Interviewer: A lone histidine sits near one end of this site, beyond which runs a long helical surface rich in methionine. The protein is an HTH merR-type domain-containing protein from the Terrabacteria group.

The target sequence is: MDKNQPLYVISIAAELVGMHPQTLRLYERIGLIKPRRSERKTRLYSDEDIERLRKIQHLTQDLGVNLAGAEVILGMIGKLDTMRQEMEQEMEQMREEMEEEVRRIKQRFEGESVEEI

The starting binder, with two helices, is: VSIIRELLDSLYELKPLIKPLKKFRKATSGQGLDPSSAEEQLKKLDSIEKDIDEDISFLEKIIS

Backbone model:
């Protein structure tokens, strides 16, 4: 299931997270969330948007982080995913390089071992 | 478990991987790889390391 699929109008999204719809409009206005728009310009929130709203609520209400700090922390979440992916790509590339080098060494060694014992 | 703790846990899982990756890339850079590609990959790893350290520092201050 694609978490980015827009599923919820603002009234339903607000109910799901326990926020007033005007709060969701504020968060969009200041860039904390970016719901998609239908062809009729209706805001549509995805499951990913709902998760983001719950994170904002937790940061602000439970941890006392102001909205500026919440924006920074939410940016870290996306950046962390990018970092993890880049590191996994580096690890995979290095694994492949290591396997190829081992293969080259084995081919050279096997070609020589017949003559040297 | 708070989102801040989850982020810190993830960052602390990634941080110890950086030095071995850099060491491996430095050890192999002159032996079969295009030097400009190896340098680019090392710069990427350096950037990731800096970001991890800065993010840890920021998050630790919030929960302190």
């Amino acid at each position: 299931m694609d978490k980015n699929q827009p599923l919820y109008v603002i009234s339903i999204a607000a109910e799901l997270v326990g926020m007033h719809p005007q709060t969701l409009r504020l968060y969009e206005r200041i860039g904390l969330i970016k719901p998609r728009r239908s062809e009729r310009k209706t805001r549509l929130y995805s499951d990913e948007d709902i998760e983001r709203l719950r994170k904002i609520q937790h940061l602000t209400q439970d941890l006392g982080v102001n909205l500026a700090g919440a924006e920074v922390i939410l940016g870290m979440i996306g950046k962390l995913d990018t970092m993890r992916q880049e590191m996994e790509q580096e690890m995979e590339q290095m694994r492949e390089e290591m396997e190829e080098e081992v293969r080259r060494i084995k081919q050279r060694f096997e070609g020589e071992s017949v003559e040297e014992i | 478990v708070s989102i801040i703790r989850e982020l810190l846990d993830s960052l602390y899982e990634l941080k110890p991987l950086i030095k071995p990756l850099k060491k491996f890339r430095k050890a192999t850079s002159g032996q079969g790889l295009d030097p400009s590609s190896a340098e680019e990959q090392l710069k990427k790893l350096d950037s990731i390391e800096k970001d991890i350290d800065e993010d840890i520092s920021f998050l630790e201050k919030i929960i302190s």

What kind of evidence do we have?

Designer: Every structure and binding outcome here is a computer prediction, not a measurement. Each variant is compared with its parent, the best design so far.

Interviewer: Take L7D+L14Y+L45M+D51P. The binder's Leu7 touches target Ile77, Leu14 meets target Met87, Leu45 grazes target Glu90 and Met94, and Asp51 rests on target Met83.

Designer: That brings a large predicted loss, with no reliable placement on the target. Burying a charge at position 7 could be costly, and proline may disturb the second helix, but their effects can't be separated.

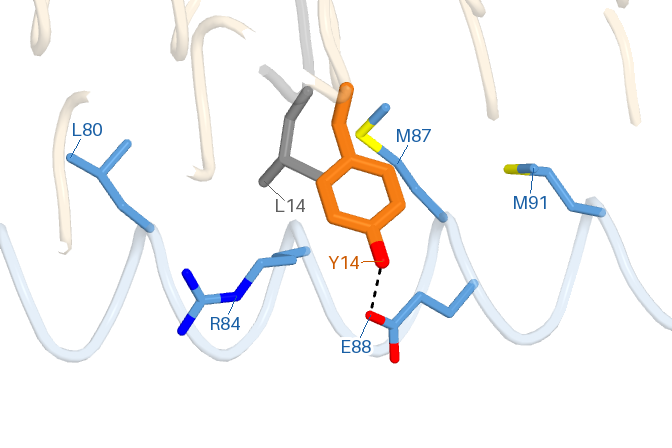
L14Y near target Leu80, Arg84, Met87 and Met91, with the old side chain gray, the new one orange and target residues blue. Dashes in these pictures mark polar contacts in a single prediction; a bond that most other predictions lack is treated as absent in the text.

Interviewer: What about S2P+R25V+L33M+I48V? Ser2 brushes target His58 and Leu63, Arg25 pairs with target Glu90 and Glu97, Leu33 touches that same Glu97, and Ile48 covers target Met83 and Met87.

Designer: The predicted loss is large, and the binding arrangement uncertain. Valine cannot replace arginine's salt bridges and has less reach than isoleucine, so both changes may contribute.

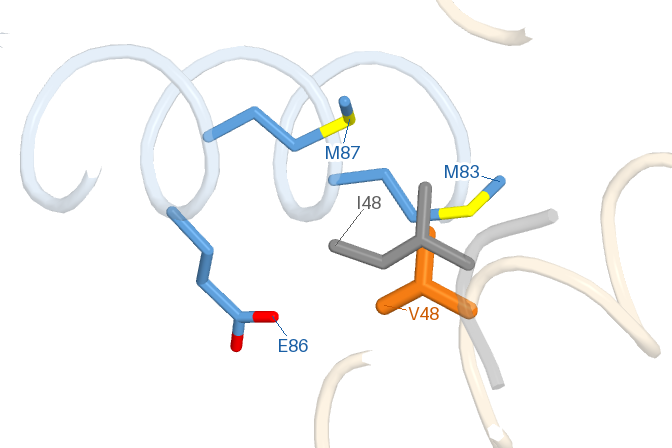
I48V beside target Met83, Glu86 and Met87.

Interviewer: In L7F+K44R+D55L, Leu7 starts against target Ile77, Lys44 pairs with target Glu90, and Asp55 touches target Met76 while pairing with target Lys79.

Designer: Again a large predicted loss, without a dependable complex. Arginine keeps the charge, but leucine gives one up, and a rigid ring may fit poorly at position 7.

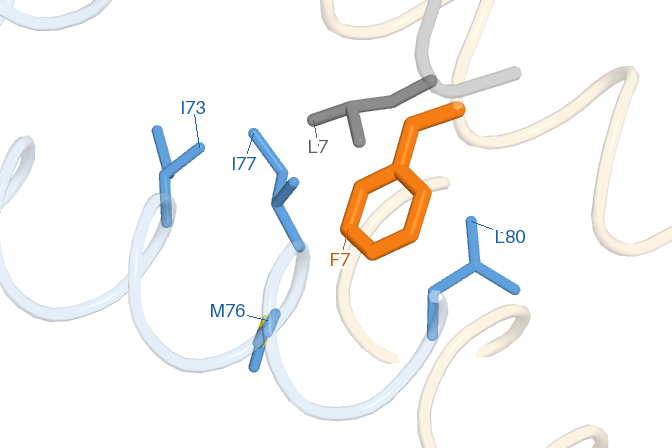
L7F among target Ile73, Met76, Ile77 and Leu80.

Interviewer: And I3D+L21F+D51Q? Ile3 nestles among target Lys55, His58, Leu59 and Ile77, Leu21 lies on target Met91 and Met94, and Asp51 on target Met83.

Designer: No convincing complex forms, a large predicted loss. One suspect is aspartate, which would shed water to enter a mostly nonpolar pocket.

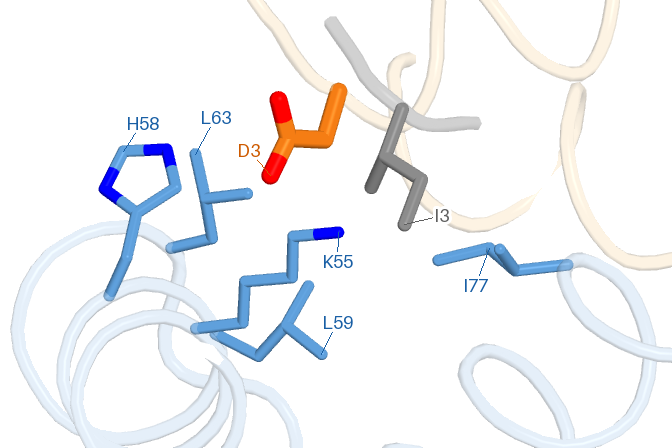
I3D among target Lys55, His58, Leu59 and Ile77.

Interviewer: L7R+L11Y+L21F+D55W changes the leucines facing target Ile77, Leu80 and the Met91 and Met94 pair, plus the aspartate paired with target Lys79.

Designer: It comes out as a large predicted loss, with no trustworthy position for the binder. Every replacement is bigger, so crowding between helices is plausible, as is a penalty for burying arginine.

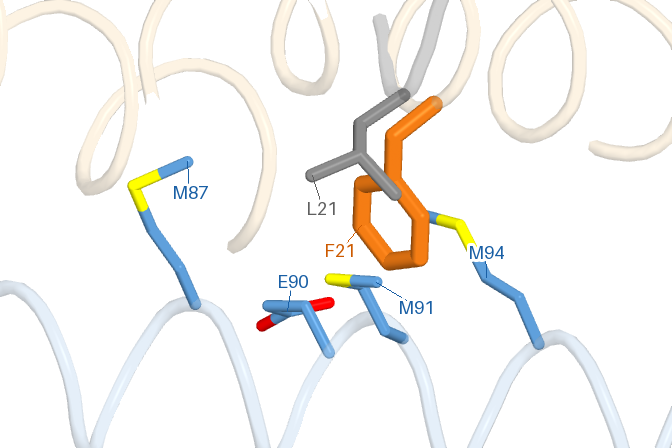
L21F near target Met87, Glu90, Met91 and Met94, with the variant overlaid on the earlier design's pose.

Interviewer: How does L17I+F24L+L45K fare? Leu17 contacts target Met87, Phe24 spans target Met94 and Met98, and Leu45 just reaches target Glu90 and Met94.

Designer: It gives a predicted loss. Ile17 keeps its contact and Lys45 forms a salt bridge with target Glu90, but Leu24 misses target Met98. Binder Ile48 also leaves target Met87, and Asp51 leaves target Met83. The new charge pair apparently doesn't repay the thinner methionine coverage.

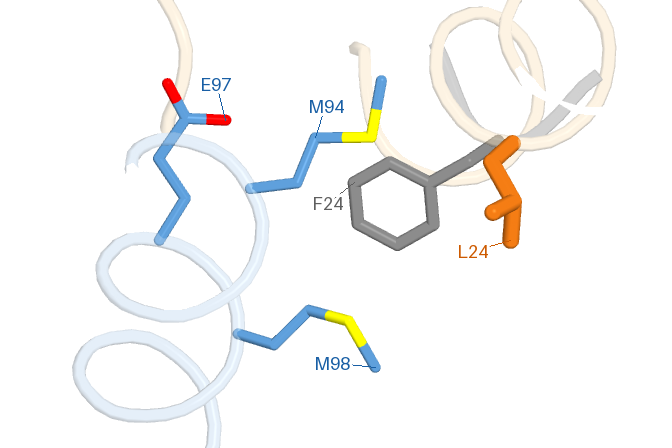
F24L beside target Met94, Glu97 and Met98.

Interviewer: Consider L21F+Q41Y+I48L. Leu21 sits on target Met91 and Met94, Gln41 touches target Glu90 and hydrogen-bonds to target Gln93, and Ile48 spans target Met83 and Met87.

Designer: A large loss is predicted, even though Phe21 extends its contacts to target Met87 and Glu90. Tyr41 lacks the hydrogen bond, Leu48 keeps only target Met83, and binder Asp51 loses that methionine. Broader contact at one position may not offset weakening along the other helix.

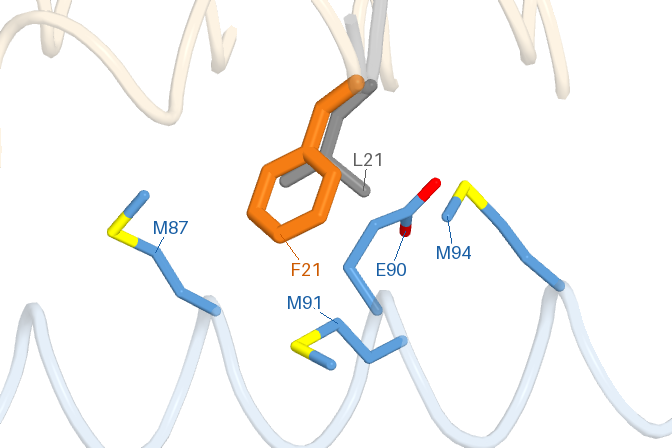
L21F against target Met87, Glu90, Met91 and Met94.

Interviewer: Then S2G+L21V+I48L+F58W? Ser2 skims target His58 and Leu63, Leu21 and Ile48 cover those same methionines, and Phe58 lies on target Val72, Ile73 and Met76.

Designer: This is a predicted loss. Trp58 finds no new partners, Gly2 has no lasting contact, Val21 trades target Met91 for Met87, and Leu48 lets go of that Met87. Binder Leu7 and Leu17 gain contacts while Ile3 and Asp51 lose some, a reshuffle with no clear culprit.

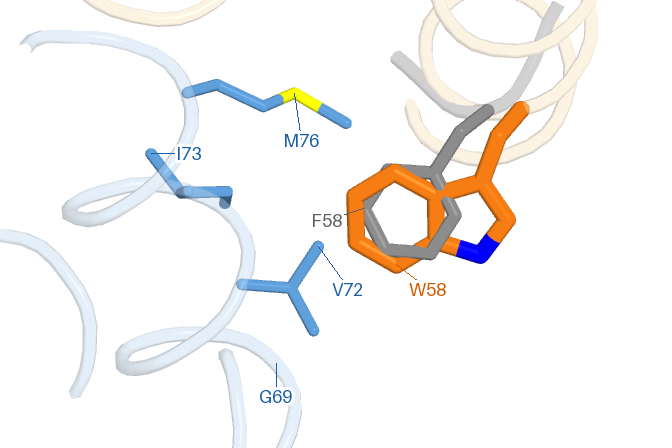
F58W near target Gly69, Val72, Ile73 and Met76.

Interviewer: With L17I+K44M+I52L+L59K, we replace Leu17 on target Met87, Lys44 paired with target Glu90, Ile52 on target Met83, and binder Leu59 on target Met76.

Designer: The model cannot place it with confidence, and the predicted loss is large. It removes a charge beside a glutamate and adds one beside a methionine, probably a poor match in both places.

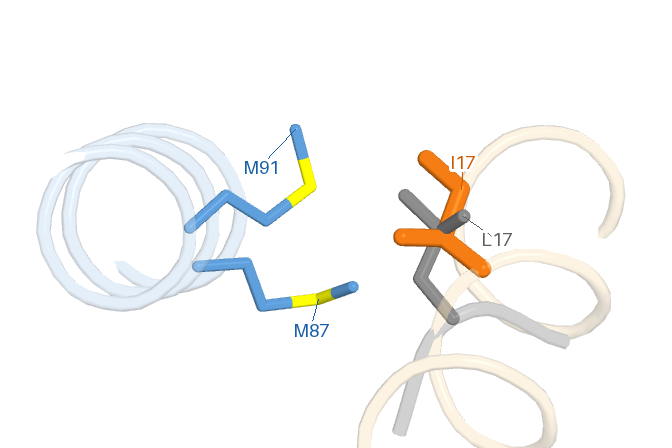
L17I beside target Met87 and Met91.

Interviewer: What happens with I18N+R25S+L45V+L59F? Ile18 contacts target Met87, Arg25 bridges target Glu90 and Glu97, Leu45 grazes target Glu90 and Met94, and binder Leu59 meets target Met76.

Designer: Another large predicted loss, with no settled binding mode. Asparagine offers methionine little nonpolar surface, and serine is too short and uncharged to stand in for arginine. Either could matter.

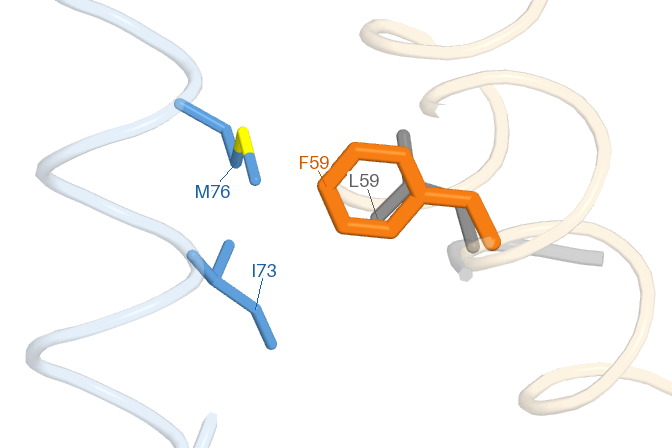
L59F near target Ile73 and Met76.

Interviewer: Try F24W+L33A+D55E+F58W. Phe24 covers target Met94 and Met98, Leu33 touches target Glu97, Asp55 pairs with target Lys79, and Phe58 covers target Val72, Ile73 and Met76.

Designer: The complex becomes uncertain, with a large predicted loss. Keeping a residue aromatic or acidic doesn't preserve its shape, and the tryptophans may simply be too bulky.

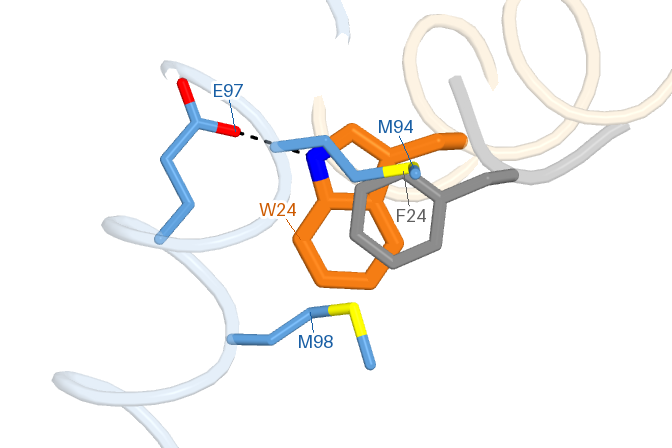
F24W beside target Met94, Glu97 and Met98.

Interviewer: And I3N+L14T+R25K+K44R? Ile3 fills the pocket by target His58, Leu14 touches target Met87, and Arg25 and Lys44 both pair with target Glu90.

Designer: Here the prediction is a large loss and no credible docking. The basic residues keep their charges, so I suspect the polar replacements at positions 3 and 14, though neither is tested alone.

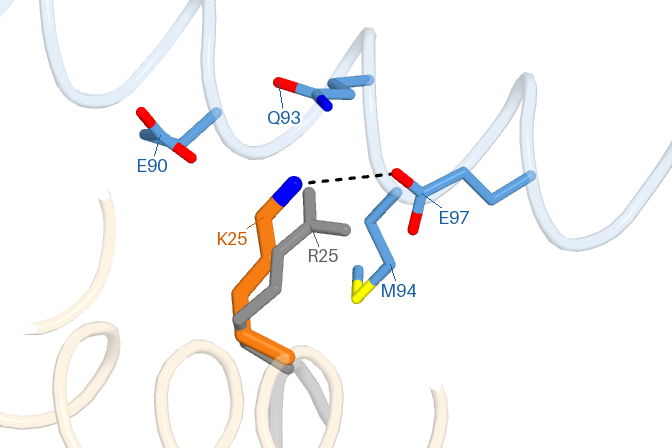
R25K near target Glu90, Gln93, Met94 and Glu97.

Interviewer: S2N+I3L+Q41K changes Ser2, at the edge of target His58 and Leu63, Ile3 in the adjoining pocket, and Gln41, which meets target Glu90 and Gln93.

Designer: That yields a predicted gain and becomes the parent. Leu3 keeps the pocket contacts, the backbones of binder Val1 and Leu3 hydrogen-bond to target His58, and Asn2 settles against target Leu63. Lys41 retains glutamine's partners, while binder Asp51 leaves target Met83. A better seated N-terminus may be the reason, or positive charge near target Glu90.

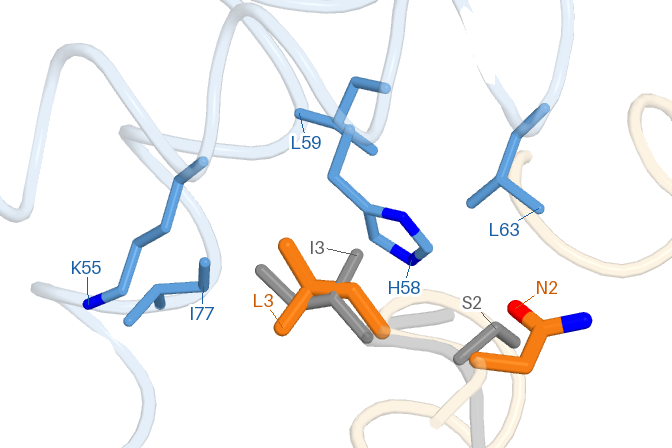
I3L+S2N near target Lys55, His58, Leu59, Leu63 and Ile77.

Interviewer: From that parent, what about V1T+I4M+L33W+F58W? Val1 bonds to target His58, Ile4 touches target Leu63 and Ile73, Leu33 brushes target Glu97, and Phe58 rests on target Val72 and Met76.

Designer: It suffers a large predicted loss. The backbone bonds to target His58 disappear, and neither Asn2 nor Met4 holds target Leu63. Trp33 only grazes target Arg104, Trp58 adds no partners, and binder Leu59 leaves target Ile73. The N-terminal grip seems to have loosened.

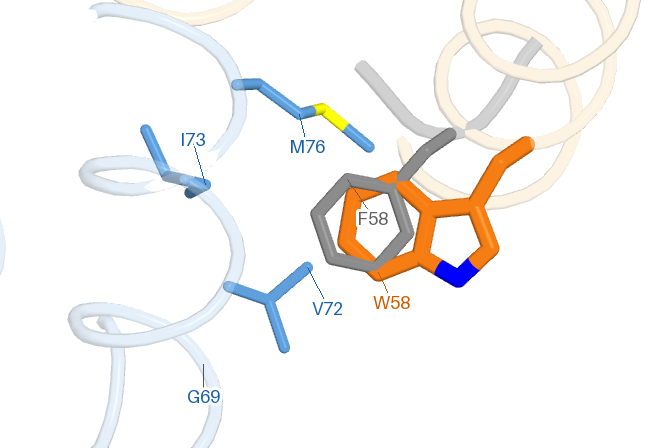
F58W beside target Gly69, Val72, Ile73 and Met76.

Interviewer: How about R25H+K41S+I48V+L59V? Arg25 pairs with target Glu90 and Glu97, Lys41 bonds to target Gln93, Ile48 spans target Met83 and Met87, and binder Leu59 covers target Ile73 and Met76.

Designer: A predicted loss follows. His25 makes no salt bridges, Ser41 loses steady contact, Val48 keeps only target Met83, and Val59 scarcely reaches target Met76. Binder Ile4 and Ile62 gain contacts, but Leu3 leaves target Ile77. The shorter side chains probably lack the necessary reach.

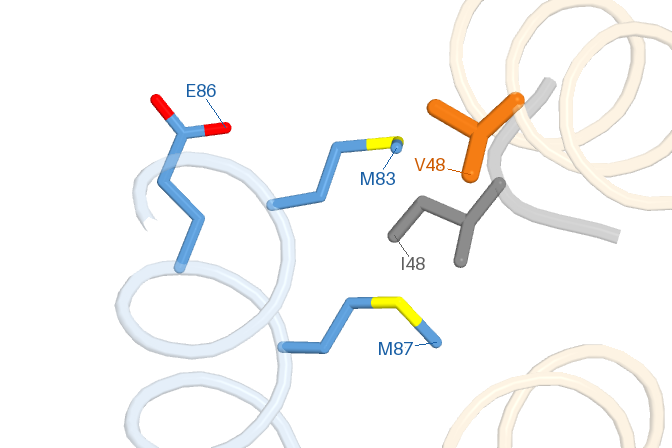
I48V near target Met83, Glu86 and Met87.

Interviewer: In S10G+L17Q+P35V+L45Y, Ser10 starts on target Leu80 and Leu17 on target Met87. Pro35 has no regular partner, and Leu45 skims target Glu90.

Designer: We get a predicted gain, and all these mutations carry forward into the new parent. Tyr45 lies against target Glu90 and hydrogen-bonds to it, while binder Arg25 loses its bridge there and Lys41 its packing. Gly10 and Gln17 touch only lightly, Val35 stays clear, and binder Leu14 picks up target Met83. Tyrosine's ring and hydroxyl plausibly suit the glutamate, but the credit can't be assigned.

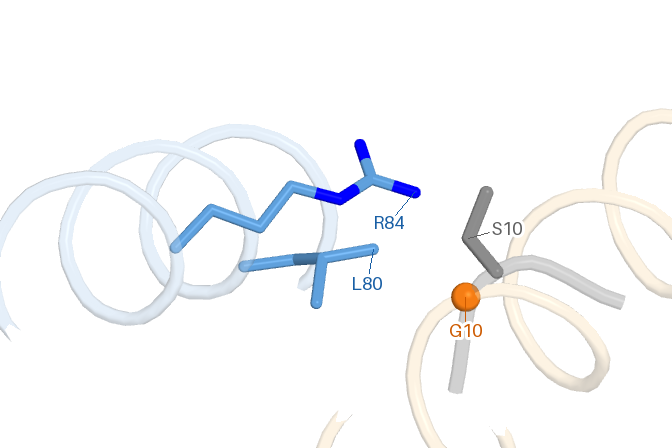
S10G beside target Leu80 and Arg84.

Interviewer: What does L21W+D55M+L59F do? Leu21 now touches target Met87, Glu90, Met91 and Met94, Asp55 meets target Met76 and Lys79, and binder Leu59 covers target Ile73 and Met76.

Designer: The result is a predicted loss. Trp21 and Phe59 keep the same partners, and Met55 swaps the salt bridge for packing on target Lys79, Leu80 and Met83. Binder Gln17, Arg25 and Lys41 regain contacts, but Leu3 slips from target His58 and Ile77, and Leu7 from target Met76. Added bulk may lever that end away.

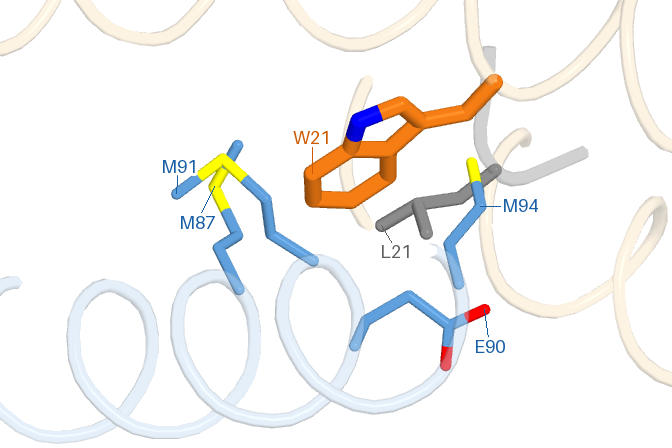
L21W among target Met87, Glu90, Met91 and Met94.

Interviewer: And I48Y+D55P+F58Y+L59I? Ile48 sits on target Met83, Asp55 pairs with target Lys79, Phe58 covers target Val72 and Met76, and binder Leu59 touches target Ile73 and Met76.

Designer: Predicted binding is essentially unchanged, so the parent stays. Tyr48 adds target Met87 and a hydrogen bond to target Glu86, and Tyr58 keeps its partners. Pro55 gives up the salt bridge, Ile59 loses contact, and packing shifts elsewhere. The gains and losses may cancel.

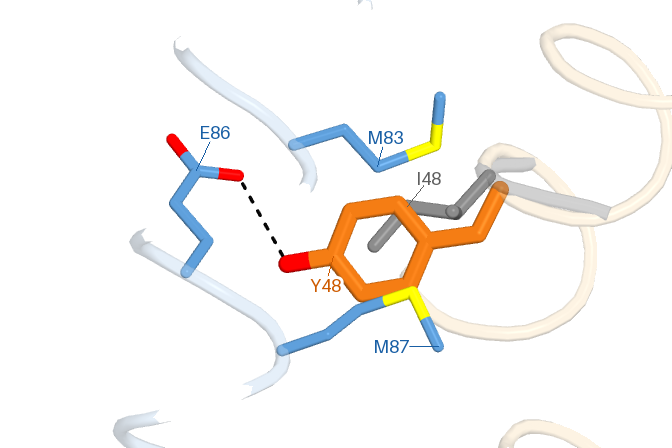
I48Y beside target Met83, Glu86 and Met87.

Interviewer: Which design comes out best overall?

Designer: The one carrying S2N+I3L+S10G+L17Q+P35V+Q41K+L45Y, a large predicted gain over the start, with a confidently modelled interface.

Its sequence is: VNLIRELLDGLYELKPQIKPLKKFRKATSGQGLDVSSAEEKLKKYDSIEKDIDEDISFLEKIIS

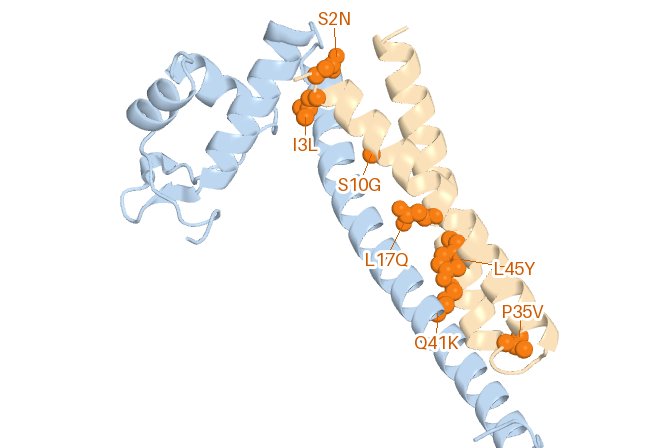
The final complex, with the target pale blue, the binder pale orange and side chains that differ from the start as orange spheres.

Interviewer: So what does this target want from a binder?

Designer: The predictions favor a continuous nonpolar stripe. Binder Leu3 and Ile4 fill the region around target Leu59, Leu63, Ile73 and Ile77, with backbone hydrogen bonds to target His58 alongside. Binder Leu7, Leu11, Leu14, Ile18, Leu21 and Phe24 continue along the target from Met76 to Met98. On the binder's second helix, Ile48, Ile52, Phe58 and Leu59 cover target Met83, Met76 and their neighbors.

At the edges, they favor long polar side chains: binder Lys41, Lys44 and Tyr45 around target Glu90 and Gln93, and Arg25 for target Glu97. Binder Asp55 pairs with target Lys79, though one variant loses that bridge at no net predicted cost.

They disfavor variants with polar or charged side chains at binder positions 3, 7 or 18, large rings at 7 or 21, tryptophan at 58, or shorter replacements for Arg25. Since the mutations come in groups, these remain inferences, but the pattern favors medium-sized nonpolar side chains along the methionines, with charges kept at the rim.